The starting design is an antibody Fv that lies across a strand and several loops of a bacterial ArsR family transcriptional regulator. Its heavy chain (HC) meets the strand, and its light chain (LC) covers the loops. Every structure and outcome described here is computed, and none has been confirmed by experiment.

Target sequence: MELSMTHNLTDPMIEEVSGLFSALGDISRLKVLRTLLNASEPLSQGAVAKKAGLNQANASKHLSCLVRSGLVKRDPDGNTVYYSLVQPLVSNLCDLVCGHVSSRAKSTYQALR

Starting design: VH: QVQLQESGPGLVKPSETLSLTCTVSGFSVSDYSLHWVRQAPGKGLEWLGVILDDGYIGYNTPFTSRLTISVDTSKNQFSLKLSSVTAADTAVYYCARQTVNALPHWGQGTLVTVSS VL: EIVLTQSPDFQSVTPKEKVTITCRASQSVYRYLHWYQQKPDQSPKLLIKHANKLESGIPSRFSGSGSGTDFTLTINSLEAEDAATYYCQQTYDNLSTFGQGTKLEIK

The predicted pose of the binder on its target:
Amino acid sequence: MELSMTHNLTDPMIEEVSGLFSALGDISRLKVLRTLLNASEPLSQGAVAKKAGLNQANASKHLSCLVRSGLVKRDPDGNTVYYSLVQPLVSNLCDLVCGHVSSRAKSTYQALR
Amino acid sequence: QVQLQESGPGLVKPSETLSLTCTVSGFSVSDYSLHWVRQAPGKGLEWLGVILDDGYIGYNTPFTSRLTISVDTSKNQFSLKLSSVTAADTAVYYCARQTVNALPHWGQGTLVTVSS
Amino acid sequence: EIVLTQSPDFQSVTPKEKVTITCRASQSVYRYLHWYQQKPDQSPKLLIKHANKLESGIPSRFSGSGSGTDFTLTINSLEAEDAATYYCQQTYDNLSTFGQGTKLEIK
């Protein structure tokens, strides 16, 4: 059976989706994602840490979490590891979610004028 | 020193399965993303697929039903199988190792001819 | 699928002159665009990564520019050994693609 306008949310799929959204539910990890979204090329862990305003240990932890969740790719080059987003997935998610948040904020502002 | 070498039969009959192996040295297959690319005679480069260092496998869309990429960590090899081949699958096949999204390391390529 | 369209398909060029090859992407690939050189019966060779970064060991007469959808490979003062086919590649999408190629021949 194929339902052209519905999603098949089996229990195993729900568990995978839950893990993905849990990876997105951290302020510091979202700063890492934002850093990679703004980058025009892969970044080293040190560059991610510096641009995201995190220490090395925090950046490493969050990058590892994002790699395990399938949102970030790691790409070694000798002794340095580079990171980039799984695309176009992350950009599409951010556009949709940020658009929704902005719309709600605008509605609240208008209501309080 | 990073090296990649393709091997396999040079002639495959139509409807059979094309099977190639890339043997690597100077690095472990489990540590890098590895790609297959082919080039039909007189034609351009065609990306076939990738195996990421975490085991995720991506295939070029036209090949999803026929192409299998796999890795054998104990032999430091990764492999390509393409089923139900036709003359259109005649090409030089390359394996390549990714570094920072680009492909700086390529095998020498091996020609596979699909002919009766 | 992100389609890369190169221009020109073929160019006959005079040594010592400047050569420009373009690559246009069907959607933005940011700087996830790389250039390769392929000589007859040889494997592709990486020249430029991430639009404008020269790969180690590649002569400085090669350069790249652009971002987003429009990219350029430039060869300043062409040498006879530069006769080859050139390809762009995008790696923004997990499903990577190559341009159709640009063949350069020496007059």

Binder residues carry the prefix HC or LC and are numbered sequentially along each chain, without an antibody numbering scheme. CDR-H3 runs beside the target strand, where HC Gln98, HC Val100 and HC Asn101 hydrogen-bond to target Asp75. Nearby, HC Asp53 forms a salt bridge with target Arg74. CDR-L1 lies against the target loop from Ser40 to Pro42, while LC Lys53 pairs with target Glu41 and LC Tyr92 rests on target Gln87. Each round makes one substitution in the working design, the best variant so far, and is judged against it.

Round 1 tests LC Tyr32→Leu, and predicted affinity declines steeply from that of the starting design. The tyrosine, in CDR-L1, spans target Ser40, Glu41, Pro42 and Ser84, joining the loop and a strand under one side chain. With leucine, the binder cannot be placed reliably on the target. A branched aliphatic group apparently cannot stand in for the broad phenolic ring, and the tyrosine stays.

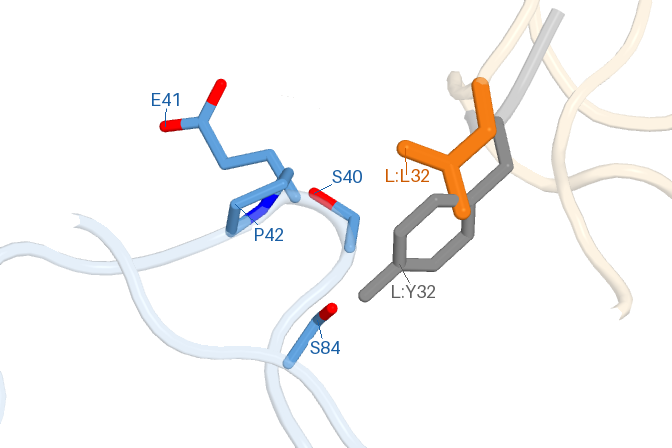
LC Tyr32→Leu, with the old side chain in gray, the new one in orange, and target Ser40, Glu41, Pro42 and Ser84 in blue. Here and below, any dashes link polar atoms that lie close in one sampled model; the text goes by what most predictions agree on, which may be fewer bonds.

Following HC Asp54→Ala in round 2, the complex shows improved predicted binding. The aspartate, in CDR-H2, has no stable partner, and the alanine only grazes target Val67. The larger change is at HC Tyr56, which now hydrogen-bonds to the backbone of target Arg68 and lies against Ser69 and Gly70. Removing an unpaired charge, which is costly to take out of water, may let the loop settle closer. The alanine enters the working design.

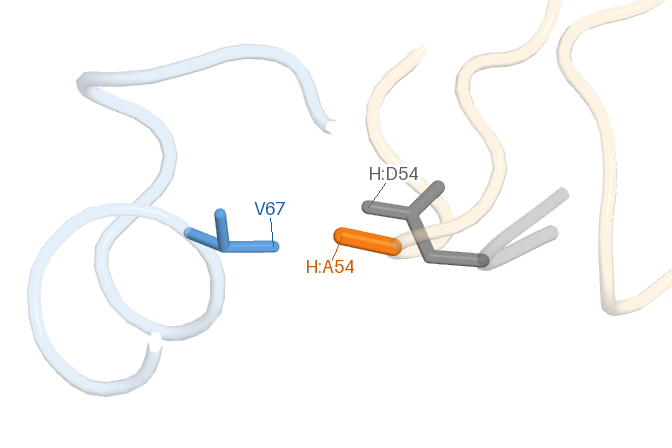
HC Asp54→Ala beside target Val67.

The computed reading of LC Asn94→Val, in round 3, is probably no real difference in affinity. Either residue at this CDR-L3 position touches target Val86 and makes a main-chain hydrogen bond with target Gln87, a bond that needs no particular side chain. Elsewhere, HC Asn101 gains a hydrogen bond to target Lys73 while HC Tyr56 loses its new contacts, changes that may offset each other. The asparagine is retained.

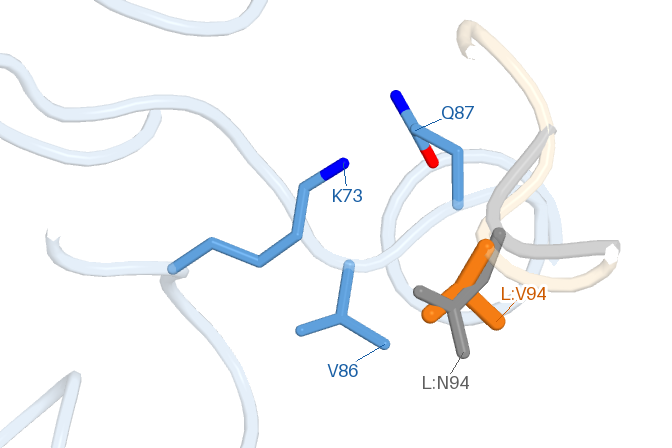
LC Asn94→Val with target Lys73, Val86 and Gln87.

For the LC Tyr32→Ser variant of round 4, binding is predicted to deteriorate sharply. Serine keeps a hydroxyl but lacks the ring that covers target Ser40, Glu41 and Pro42, and no dependable bound arrangement emerges. Taken with the leucine result, this suggests that neither a hydroxyl nor a nonpolar side chain is enough alone. The working design is unchanged.

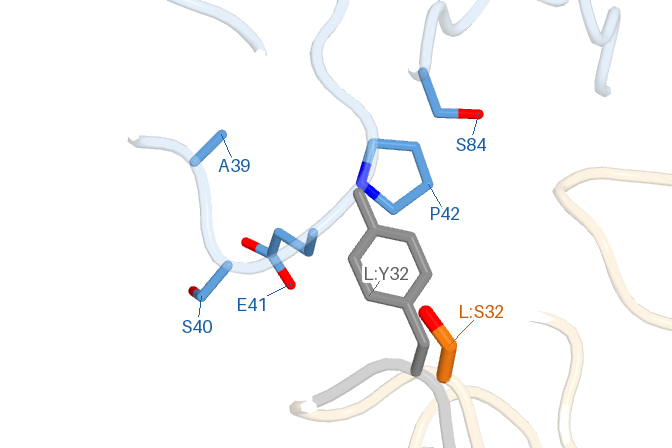
LC Tyr32→Ser with target Ala39 to Pro42 and Ser84.

As a result of LC Tyr92→Thr in round 5, much of the predicted affinity is lost. In the working design, this CDR-L3 tyrosine leans on target Gln87 and hydrogen-bonds to target Ser91, in a helix. Threonine is probably too short to do the same, although the variant's placement is too uncertain for its contacts to be described. The substitution is dropped.

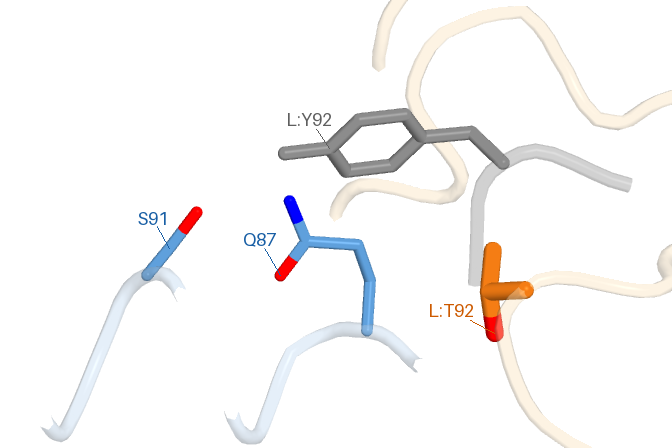
LC Tyr92→Thr with target Gln87 and Ser91.

With LC Tyr30→Lys introduced in round 6, the modelled affinity rises. The tyrosine, in CDR-L1, simply rests on target Ser40. Lysine keeps that contact and adds hydrogen bonds to the backbone of target Leu37 and Ala39, where a helix gives way to a loop. Carbonyl groups often lie exposed at such a junction and suit an ammonium group on a flexible arm. The new bonds appear to outweigh the loss of the one between LC Tyr92 and target Ser91, and the lysine is carried forward.

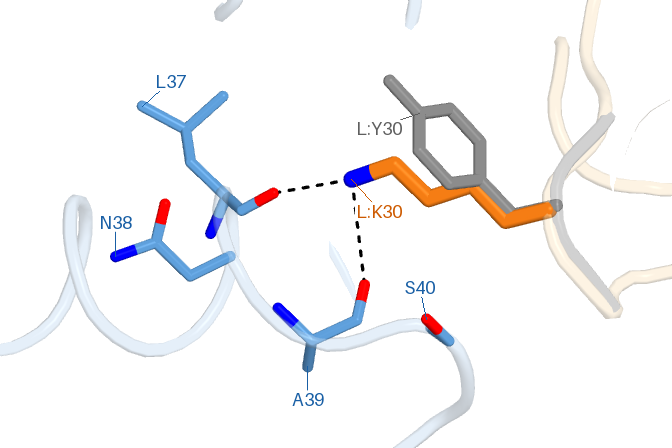
LC Tyr30→Lys with target Leu37, Asn38, Ala39 and Ser40.

Round 7 tests the adjacent LC Arg31→Tyr, giving a large decline in predicted affinity. The arginine touches target Ser40 and bonds to it backbone to backbone. Tyrosine spreads over target Ala39 to Pro42 but gives up that hydrogen bond. LC Tyr92 gains contact with target Pro88, yet HC Leu52 leaves target Lys73 and HC Tyr56 loses its bond to target Arg68 and its contact with Ser69. The ring may gain its local packing by shifting the whole Fv, so the arginine stays.

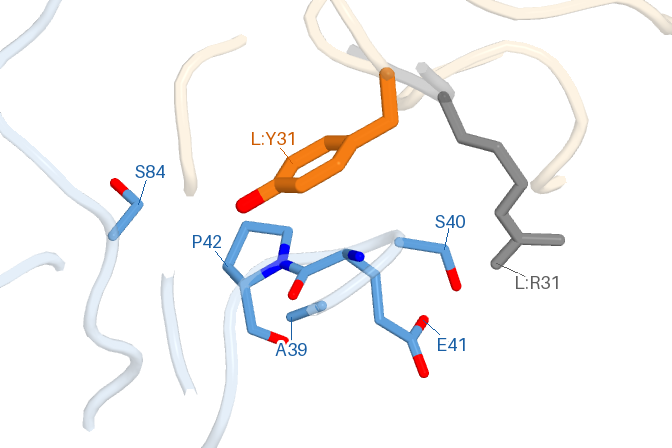
LC Arg31→Tyr with target Ala39 to Pro42 and Ser84.

Following HC Asn101→Tyr in round 8, the modelled complex shows severely impaired binding. The asparagine, in CDR-H3, bonds to target Asp75 through a backbone interaction and to target Asp75 and Ser84 through its side chain. Tyrosine keeps the backbone bond and a bond to Ser84, and presses against target Pro42 and Lys73, but loses the side-chain bond to Asp75. The ring is plausibly too bulky for this polar site, and it is not adopted.

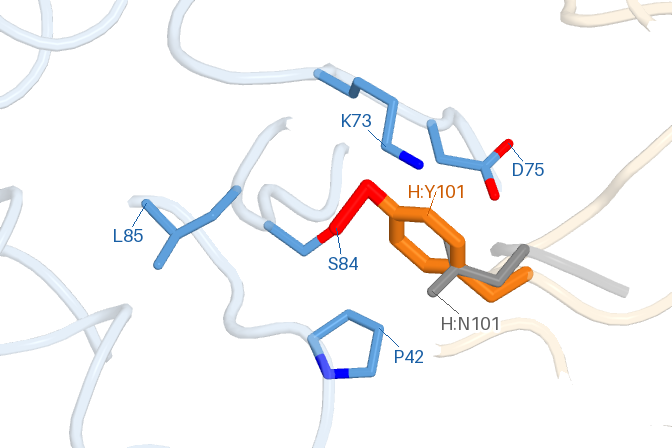
HC Asn101→Tyr with target Pro42, Lys73, Asp75, Ser84 and Leu85.

The computed reading of HC Asn101→Met, in round 9, is a probable loss of affinity. Methionine preserves the backbone bond to target Asp75 and lies against target Lys73, but makes none of the amide's hydrogen bonds. A long nonpolar side chain seems a poor match for these charged and polar neighbours. The working design keeps asparagine.

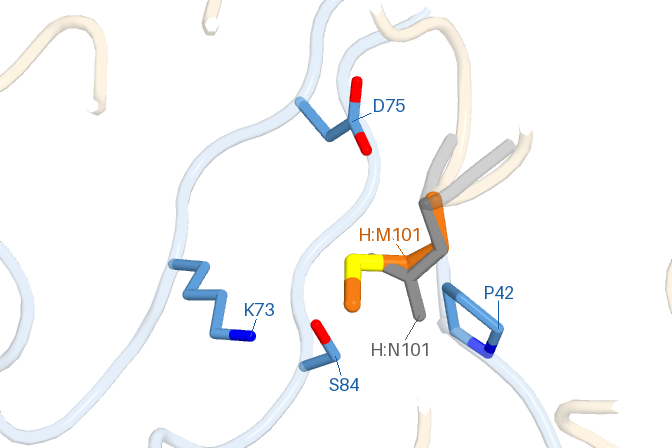
HC Asn101→Met with target Pro42, Lys73, Asp75 and Ser84.

For the HC Gln98→His variant of round 10, binding is expected to deteriorate. Locally little changes, since both residues touch target Asp75 and hydrogen-bond to it. Further along CDR-H3, however, HC Val100 and HC Asn101 lose their backbone bonds to that same aspartate. The stiffer imidazole may satisfy its own partner while pulling the loop out of alignment with the strand. Glutamine remains.

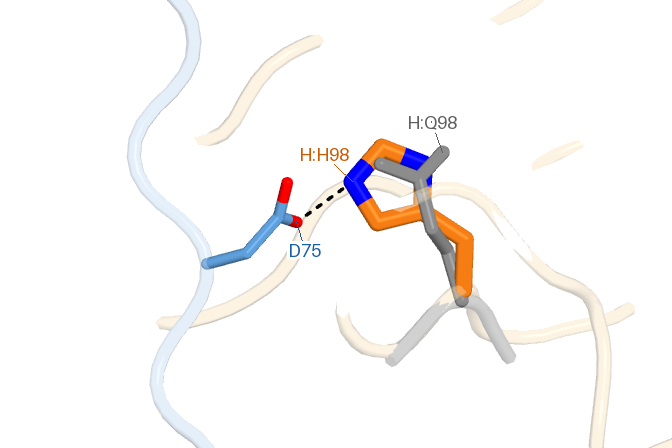
HC Gln98→His beside target Asp75.

As a result of LC Tyr32→Ser, repeated in round 11 with LC Lys30 now present, predicted affinity drops heavily. Where the tyrosine covers target Ser40 to Pro42 and Ser84, serine only brushes Ser40. Hydrogen bonds also disappear between LC Lys30 and target Ala39, LC Arg31 and target Ser40, and the HC Asn101 side chain and target Asp75. New contacts from HC Asn101 to target Lys73 and from LC Asp93 to target Pro88 do not compensate. The ring seems to position its neighbours as well as supply surface, and it is kept.

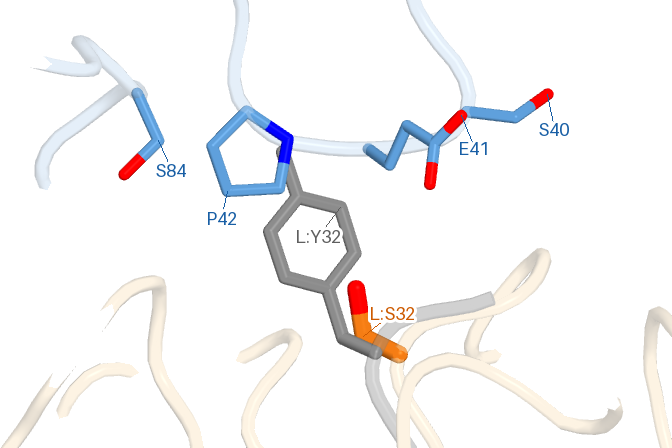
LC Tyr32→Ser with target Ser40, Glu41, Pro42 and Ser84.

With HC Asn101→Pro introduced in round 12, computed affinity falls. Proline touches target Pro42 but forfeits the hydrogen bonds to target Asp75 and Ser84, and HC Val100 loses its backbone bond to Asp75 too. Proline has no backbone NH and restricts the main chain, which probably disrupts pairing with the strand. LC Tyr92 gains a hydrogen bond to target Gln87, but the variant is set aside.

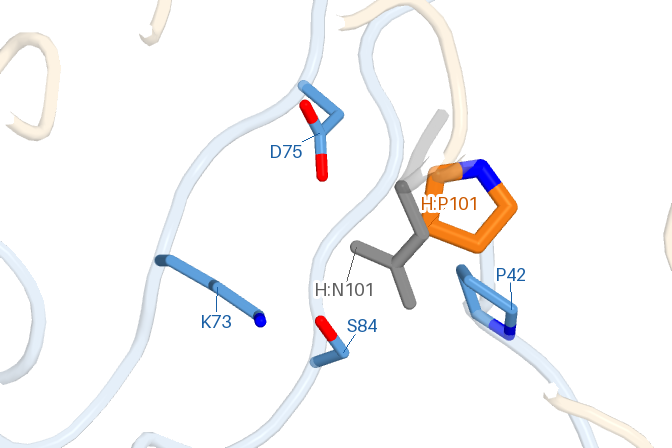
HC Asn101→Pro with target Pro42, Lys73, Asp75 and Ser84.

Round 13 tests HC Gly58→Tyr, and predicted affinity improves over the working design. The glycine, in CDR-H2, makes no lasting contact, whereas the tyrosine just reaches target Gly70 and Val86. The ring may fill space at the rim or steady the loop, but such light contacts do not fully explain the gain. The tyrosine joins the working design.

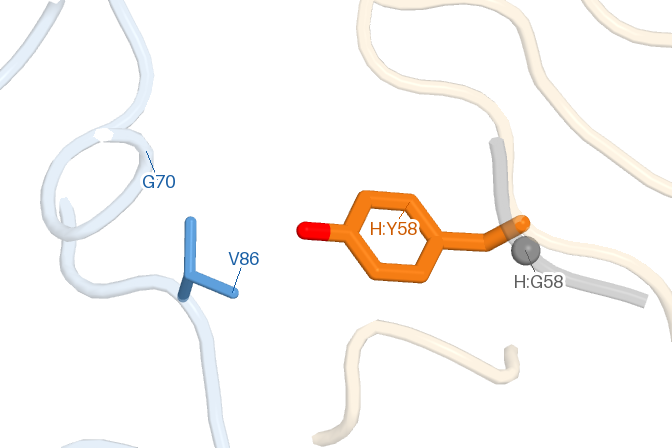
HC Gly58→Tyr with target Gly70 and Val86.

Following LC Arg31→Leu in round 14, the complex shows essentially unchanged predicted binding. Leucine keeps both the packing and the main-chain hydrogen bond with target Ser40, and also touches target Glu41. Set beside the tyrosine variant, this suggests that preserving the backbone pairing matters more here than the positive charge. With no advantage to leucine, arginine stays.

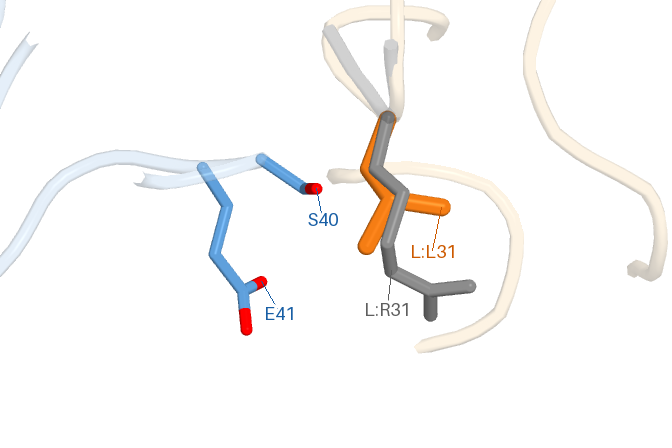
LC Arg31→Leu with target Ser40 and Glu41.

The computed reading of HC Asp31→Tyr, in round 15, is probably no meaningful change in affinity. Old and new residues alike only skim target Arg74 and Pro76. This CDR-H1 position appears too peripheral for either a charge or a ring to count for much, and the aspartate is left in place.

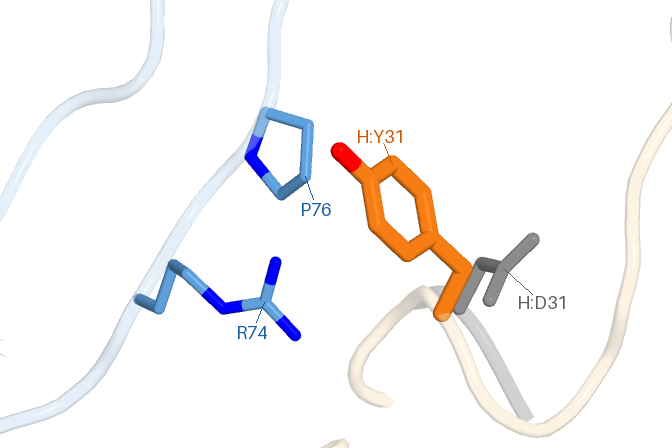
HC Asp31→Tyr with target Arg74 and Pro76.

For the HC Asn101→Ser variant of round 16, modelled binding persists about unchanged. Serine gives up the side-chain hydrogen bonds to target Asp75 and Ser84 while keeping the backbone bond to Asp75. Those side-chain bonds therefore look dispensable, and the earlier losses are better attributed to bulk for tyrosine and methionine and to an altered backbone for proline. Asparagine is retained.

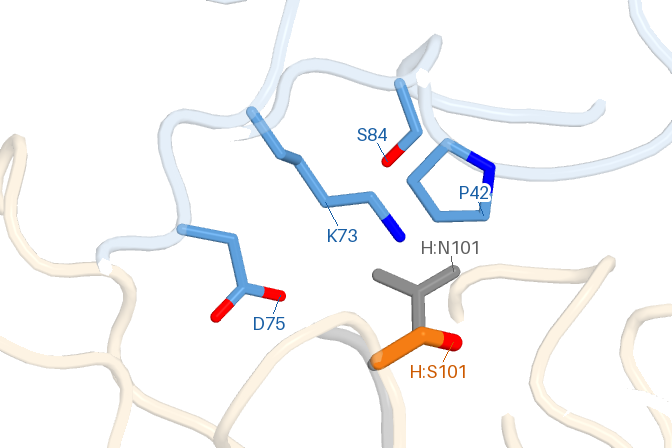
HC Asn101→Ser with target Pro42, Lys73, Asp75 and Ser84.

As a result of HC Tyr56→Asn in round 17, predicted affinity is reduced. This CDR-H2 tyrosine lies along target Arg68, Ser69 and Gly70 at the end of a helix and hydrogen-bonds to the backbone of Arg68 and Gly70. Asparagine scarcely reaches Gly70, and probably lacks the length and flat surface the site calls for. An added bond from LC Asn94 to the backbone of target Gln87 does not make up the difference, so the tyrosine stays.

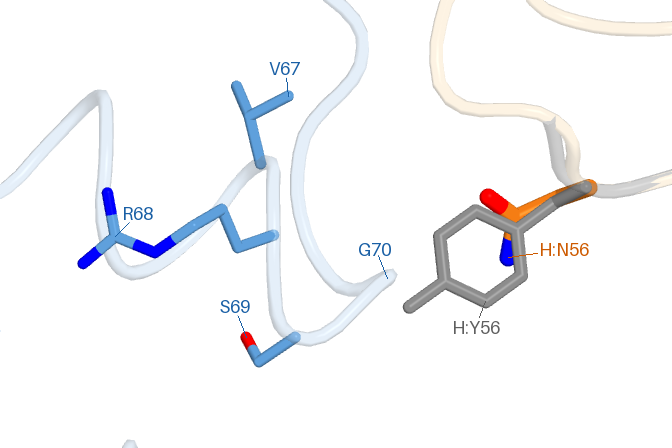
HC Tyr56→Asn with target Val67, Arg68, Ser69 and Gly70.

The best design of the series is that of round 13, which combines HC Asp54→Ala, LC Tyr30→Lys and HC Gly58→Tyr. It is predicted to bind far better than the starting design, and its interface is modelled with confidence.

Final design: VH: QVQLQESGPGLVKPSETLSLTCTVSGFSVSDYSLHWVRQAPGKGLEWLGVILDAGYIYYNTPFTSRLTISVDTSKNQFSLKLSSVTAADTAVYYCARQTVNALPHWGQGTLVTVSS VL: EIVLTQSPDFQSVTPKEKVTITCRASQSVKRYLHWYQQKPDQSPKLLIKHANKLESGIPSRFSGSGSGTDFTLTINSLEAEDAATYYCQQTYDNLSTFGQGTKLEIK

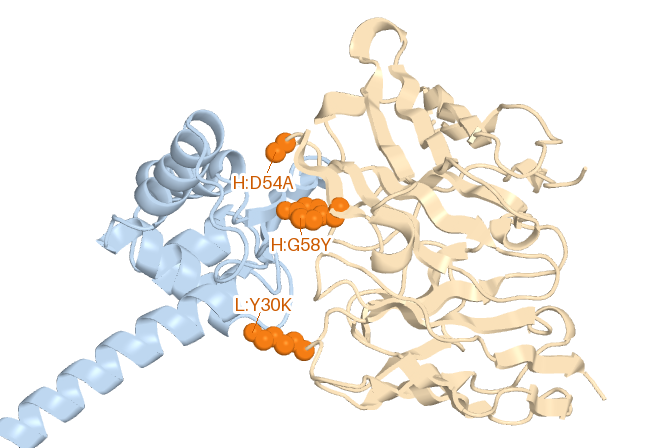
The final complex, with the target in pale blue, the binder in pale orange and the side chains that differ from the start as orange spheres.

Against this target, the predictions favor a combination of aromatic packing and backbone hydrogen bonds. Tyrosine is preferred at LC 32 over the target loop from Ser40 to Pro42, at LC 92 against target Gln87, and at HC 56 along target Arg68 to Gly70. Pairing with target Asp75 is best served by glutamine at HC 98 and a small polar residue, asparagine or serine, at HC 101. LC 31 accepts arginine or leucine, both of which preserve the main-chain bond to target Ser40. Around the edge, the predictions favor lysine at LC 30 to reach the target backbone, alanine over aspartate at HC 54, and tyrosine over glycine at HC 58. They disfavor shrinking the tyrosines at LC 32, LC 92 and HC 56, placing bulk or proline at HC 101, and introducing rings at LC 31 or HC 98 that keep local contact at the expense of backbone pairing.